Client: Which surface of the target does the binder cover?

Consultant: The target is a DUF5678 domain-containing protein from Myxococcia, and the site spans a strand, a nearby helix and neighbouring loops. All structures and binding changes here are computed, and none is confirmed by measurement.

Client: Here is the target: MSRAFGRGERVQWDVLRRHSDYQGLWVALNAVRYDSGIPLEGELVDVDEDLAVLCARIQSAEDTACAILFCEDKSSTARGAVRSG

And the starting binder: GKYIIFIIDEETGKFIEIFGDEDRFSEKIVENVKRVLGLPDVKIMVKDLESASEEELRRVYELIKKALRKNGEEPEFTFEDLLRMAERARASQ

The first candidate mutates the binder with F15→V, E17→Q, F19→L and R84→K. How does it fare?

Consultant: It underperforms in silico. Neither it nor the starting binder has a reliable placement on the target, so contacts cannot explain the difference. The start remains the running best.

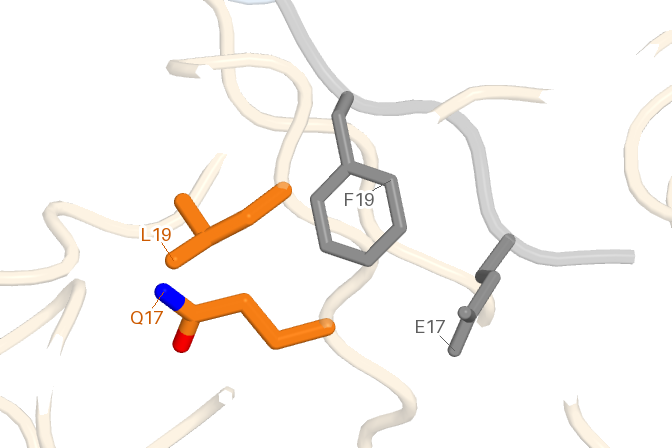
F19→L and E17→Q, with the old binder overlaid on the new pose, old side chains gray and new ones orange; target residues, blue in close-ups, are too distant to appear. Dashes in these pictures mark polar contacts in a single prediction; the discussion ignores those that don't recur across predictions.

Client: What about K14→M, R24→H, I29→V and L37→E?

Consultant: Predicted binding is weaker. The placement is still uncertain, leaving no contacts to interpret, and the start stays.

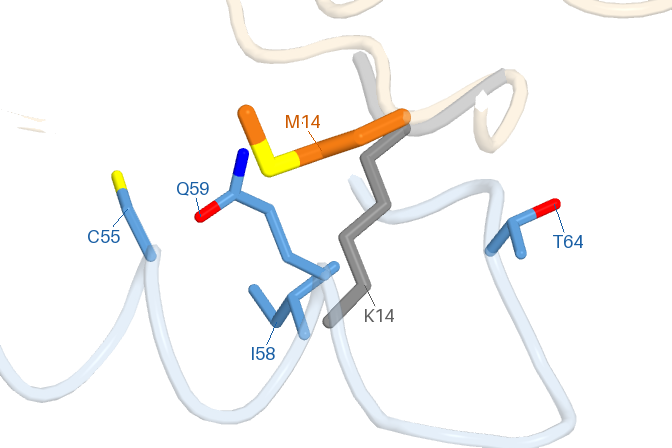
K14→M near the target's C55, I58, Q59 and T64, with the old binder overlaid on the new pose.

Client: And N32→R with R84→M?

Consultant: The pair is predicted to strengthen binding greatly and becomes the running best. A well-defined complex appears. R32, on the binder's first helix, forms a salt bridge with the target's D50 and rests against its A52, while M84, on the third helix, meets the target's S36. Arginine offers reach and positive charge that asparagine lacks, though either mutation could drive the gain.

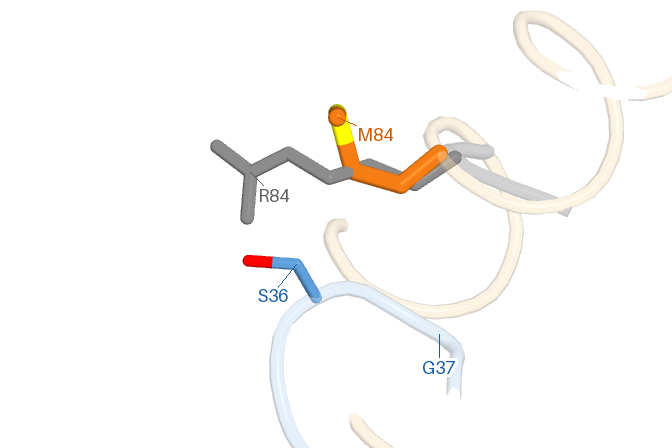
R84→M beside the target's S36 and G37.

Client: From there, what do I18→V and D81→N do?

Consultant: The modelled interaction gets much weaker, so both are dropped. On the binder's second strand, the smaller V18 still touches the target's W26, L51 and I68. In the third helix, D81 hydrogen-bonds to the backbone of the target's S36 and G37, whereas N81 only grazes that region. Losing the carboxylate may be the cost, but a looser fit at 18 could contribute.

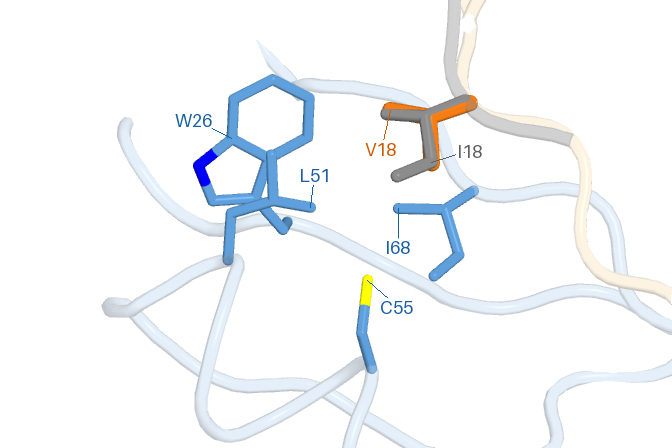
I18→V among the target's W26, L51, C55 and I68.

Client: How about D21→P, N71→Q, E73→D and F77→W?

Consultant: This set is predicted to be harmful and is left behind. P21 gains contact with the target's F70, and W77 keeps the contact with its Y34. However, Q71 loses the target's T64, and the shorter D73 no longer hydrogen-bonds to it. The binder's unchanged E76 also lets go of the target's A31 and V32, suggesting that this binder loop is disturbed.

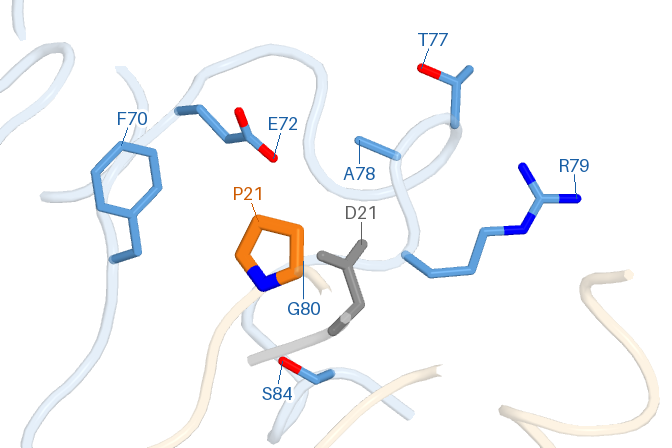
D21→P near the target's F70, E72 and R79.

Client: What happens with K14→Y and R24→S?

Consultant: Binding is predicted to weaken, and the running best stands. K14, on the second strand, hydrogen-bonds to the backbone of the target's Q59 and A61; tyrosine bonds to the backbone of its C55 instead. In a binder loop, S24 still touches the target's W26 and F70 but loses arginine's salt bridge to its E72. Either lysine's or arginine's polar contacts may be missed.

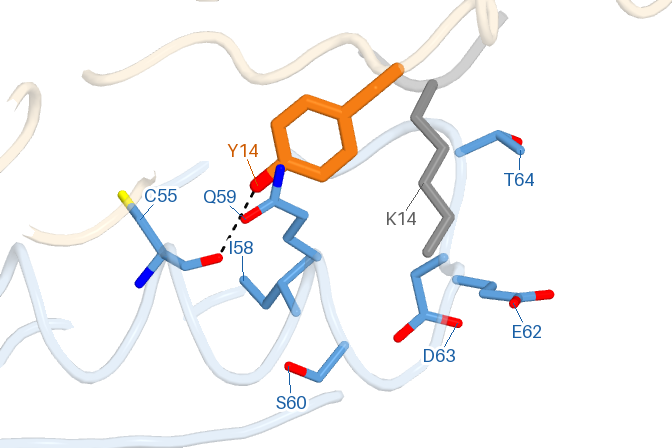
K14→Y near the target's C55, I58 and Q59.

Client: Take F19→Y, D21→S, F77→H and D81→Y.

Consultant: They underperform badly in silico and are discarded. The complex loses its defined arrangement. Beforehand, F19 lies against the target's L69, F77 against its Y34, and D81 bonds to its backbone. More polar rings and a missing carboxylate could all matter.

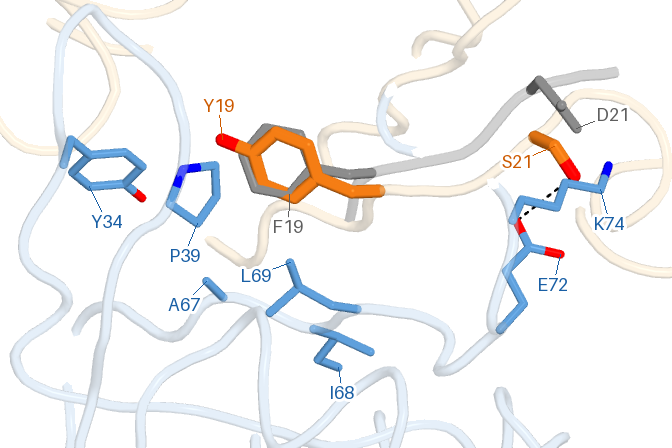
F19→Y and D21→S near the target's I68, L69 and E72.

Client: And F15→K with E76→R?

Consultant: Predicted binding is far weaker, so neither stays. Again no dependable pose emerges. The backbone of F15 pairs with the target's T64 and C66, and E76 hydrogen-bonds to the backbone of its A31 and V32. Arginine cannot accept hydrogen bonds as glutamate does, and lysine may unsettle the strand, but their effects cannot be separated.

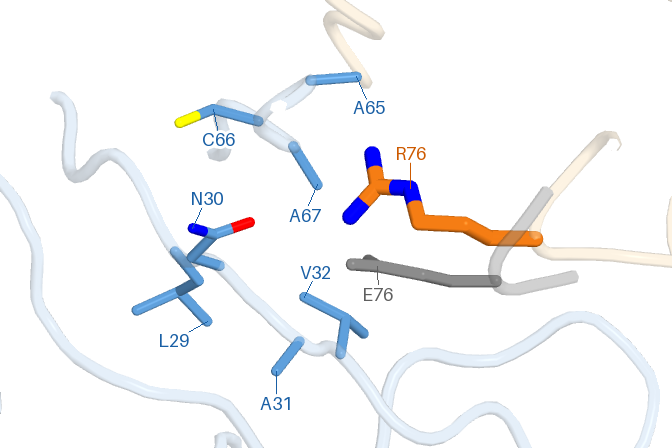
E76→R near the target's N30, A31 and V32.

Client: What do E17→L and V36→T give?

Consultant: The modelled interaction gets stronger, making this the running best. L17 gives up glutamate's hydrogen bond to the target's Y34 but keeps the backbone pairing with its C66 and I68. T36, on the first helix, retains the target's A52 and loses its A56. Elsewhere, the binder's D23 gains a salt bridge to the target's K74. Removing a charge from the paired strand may help, though the contacts give no clear explanation.

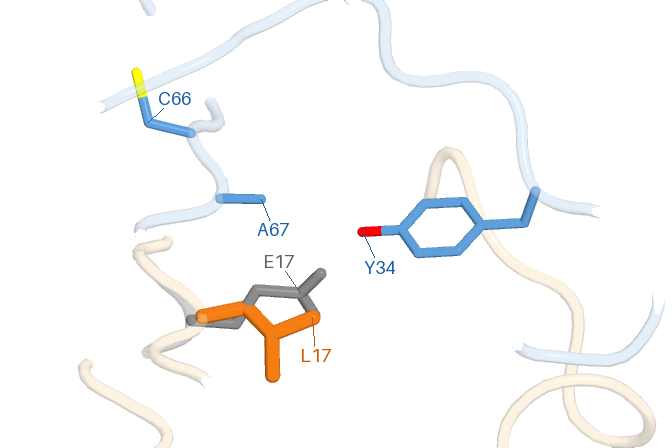
E17→L beside the target's Y34, C66 and A67.

Client: How do V42→L and M84→D compare?

Consultant: They are predicted to be harmless but bring no gain, and are not kept. Position 42, on the third strand, only brushes the target's Q59 either way. Aspartate at 84 touches the target's S36 just as methionine does, so that spot appears not to require a hydrophobic residue.

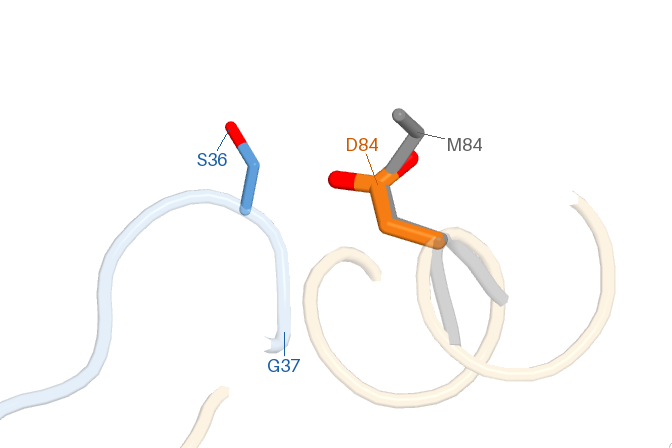
M84→D beside the target's S36 and G37.

Client: What about R24→I and I29→F?

Consultant: This candidate underperforms in silico and is set aside. I24 keeps the target's W26 but loses its F70 and the salt bridge to its E72. F29, on the first helix, presses on the target's L51, while the binder's V33 loses that contact and F25 loses the target's W26. The ring may crowd its neighbours, adding to the loss of charge at 24.

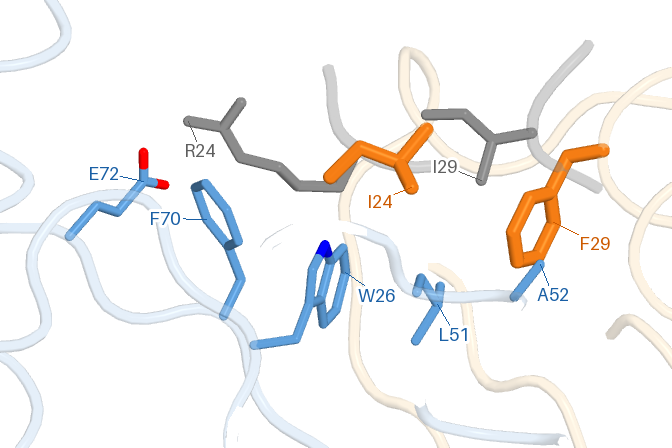
R24→I and I29→F near the target's W26, L51, F70 and E72.

Client: And G13→Y alone?

Consultant: It is predicted to weaken binding sharply and is rejected. G13, early in the second strand, scarcely reaches the target's T64, yet with tyrosine the placement becomes uncertain. Glycine may permit a backbone shape or a close fit that a bulky residue cannot.

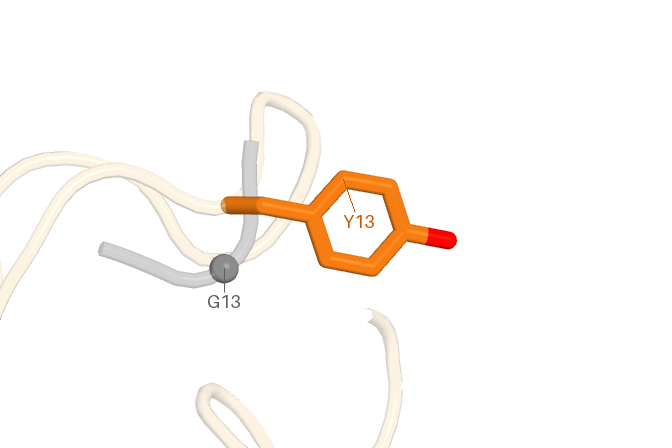
G13→Y, with no target residue near enough to be drawn.

Client: What does R24→K do?

Consultant: Predicted binding is essentially unchanged, and arginine stays. Lysine reproduces the contacts with the target's W26 and F70 and the salt bridge to its E72. A long chain with a positive tip seems to suffice.

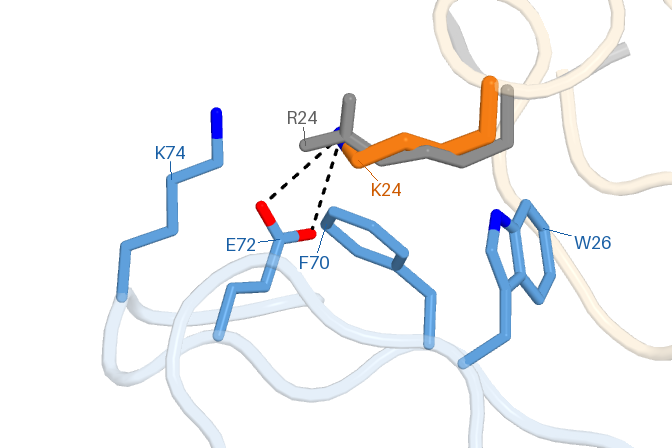
R24→K among the target's W26, F70, E72 and K74.

Client: Consider L17→M, E73→D, E76→M and D81→F.

Consultant: Together they are predicted to be harmful, so none is adopted. M17 preserves the strand pairing, but D73 loses the target's T64. M76 and F81 make nonpolar contacts in place of hydrogen bonds to the target's backbone at A31 and V32, and at S36 and G37. That exchange plausibly leaves backbone groups without partners.

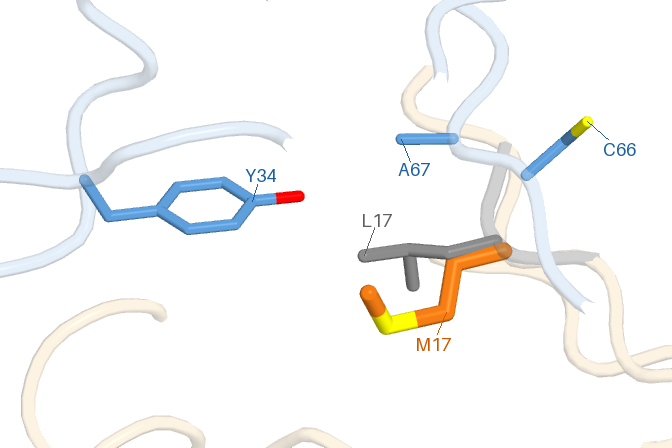
L17→M beside the target's Y34, C66 and A67.

Client: How does F25→L fare?

Consultant: It outperforms the running best in silico and replaces it. Both side chains at this loop position lie against the target's W26. Leucine may fit more comfortably, though the contacts do not show why. The salt bridge from the binder's D23 to the target's K74 disappears, so it looks dispensable.

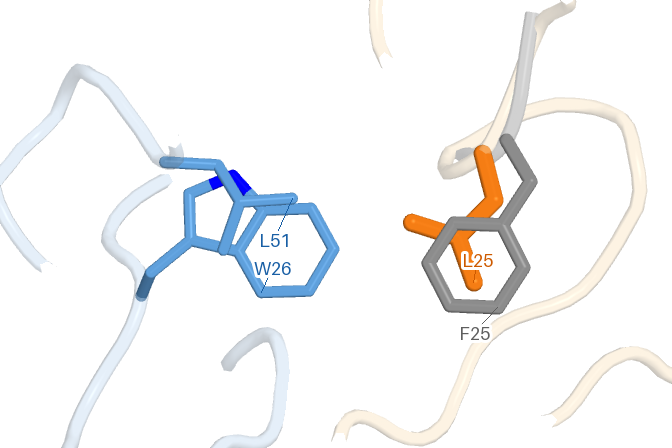
F25→L beside the target's W26 and L51.

Client: And D9→G with I16→L?

Consultant: The modelled interaction stays about the same, and the running best holds. G9, on the first strand, loses a marginal contact with the target's Q59. L16, on the second, keeps the target's I58 and I68 and adds its C55, Q59 and C66. Broader contact brings no net predicted benefit here.

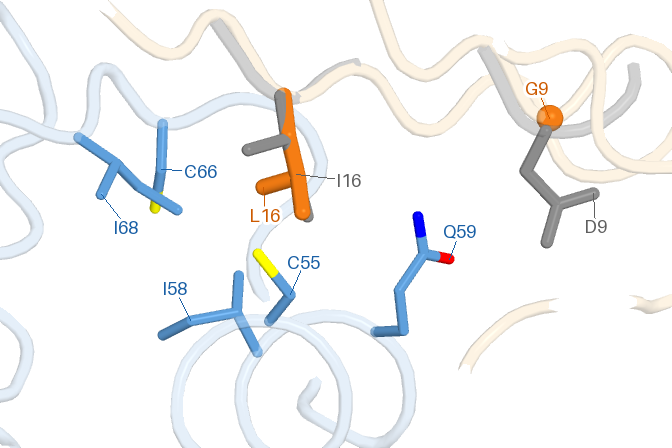
I16→L and D9→G near the target's C55, I58, Q59, C66 and I68.

Client: What about E11→S, F19→L, I29→V and E76→D?

Consultant: The set is predicted to be helpful and becomes the running best. Loop position 11 has no lasting target contact either way. L19 and V29 retain the target's L69 and L51, respectively. D76 keeps the bonds to the backbone of the target's A31 and V32 and now touches its Y34, while the binder's L17 gains its A67. Smaller side chains may seat the binder more closely, but no single mutation can take the credit.

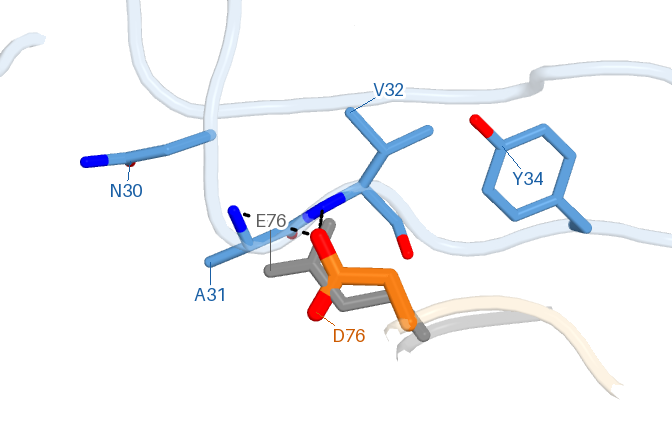
E76→D near the target's N30, A31, V32 and Y34.

Client: What happens with I18→T, L19→M, L68→P and F77→Y?

Consultant: Predicted binding is much weaker, and all are dropped. The binder shifts on the target. The more polar T18 loses the target's W26 and L51, and M19 loses the backbone bond to its I68. Y77 still meets the target's Y34. Proline at the binder's position 68 may also distort its second helix.

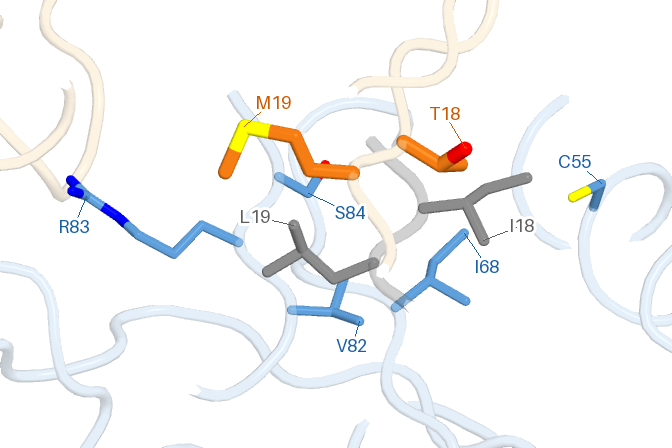
L19→M and I18→T near the target's C55 and I68, with the old binder overlaid on the new pose.

Client: And I16→A, V29→S, M84→Y and R88→H?

Consultant: The modelled interaction gets far weaker, so the running best is retained. A16 loses the target's I58 and hardly reaches its I68, while S29 loses its L51. Y84 still touches the target's S36. H88, on the third helix, keeps the bond to that residue's backbone but loses the target's I38. Reduced hydrophobic packing is a likely cause.

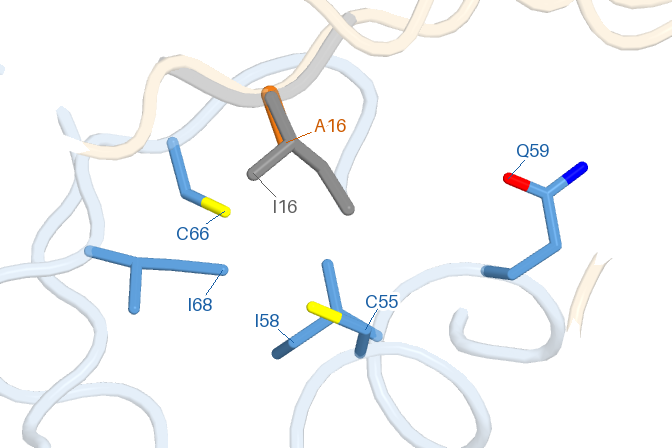
I16→A near the target's C55, I58, C66 and I68.

Client: Which design is best overall?

Consultant: The one carrying E11→S, E17→L, F19→L, F25→L, I29→V, N32→R, V36→T, E76→D and R84→M. It has a confidently modelled interface and far stronger predicted binding than the start.

Its sequence is: GKYIIFIIDESTGKFILILGDEDRLSEKVVERVKRTLGLPDVKIMVKDLESASEEELRRVYELIKKALRKNGEEPDFTFEDLLMMAERARASQ

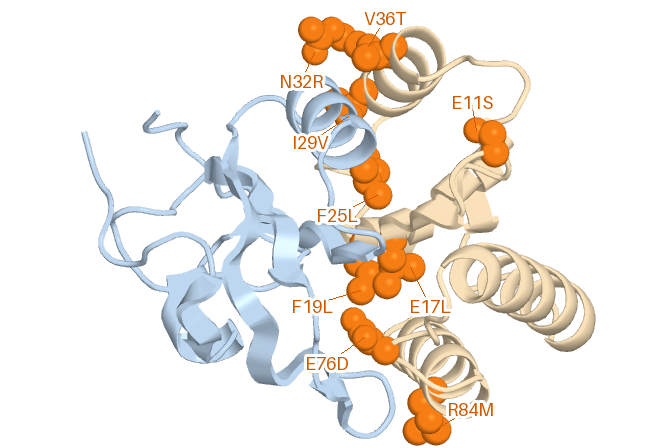
The whole final complex, with the target pale blue, the binder pale orange and side chains that differ from the start as orange spheres.

Client: So what does this target want from a binder?

Consultant: The predictions favor a strand whose backbone, at binder positions 15, 17 and 19, pairs with the target's T64, C66 and I68. Beside it, they favor aliphatic side chains: isoleucine or leucine at 16, isoleucine at 18, leucine at 25 and valine at 29, covering the target's W26, L51, I58 and I68.

Around that core, they favor arginine or lysine at 24 for the target's E72, and arginine at 32 for its D50. Carboxylates at 76 and 81, with K14 and R88, satisfy the target's exposed backbone, while the binder's F77 rests on the target's Y34. Position 84 appears more tolerant.

They argue against tyrosine in place of the binder's G13, small or polar residues in the hydrophobic core, and removing the charges at 24, 76 or 81. Apart from the lessons at 13 and 25 and the lysine swap at 24, these preferences rest on grouped mutations and are less certain.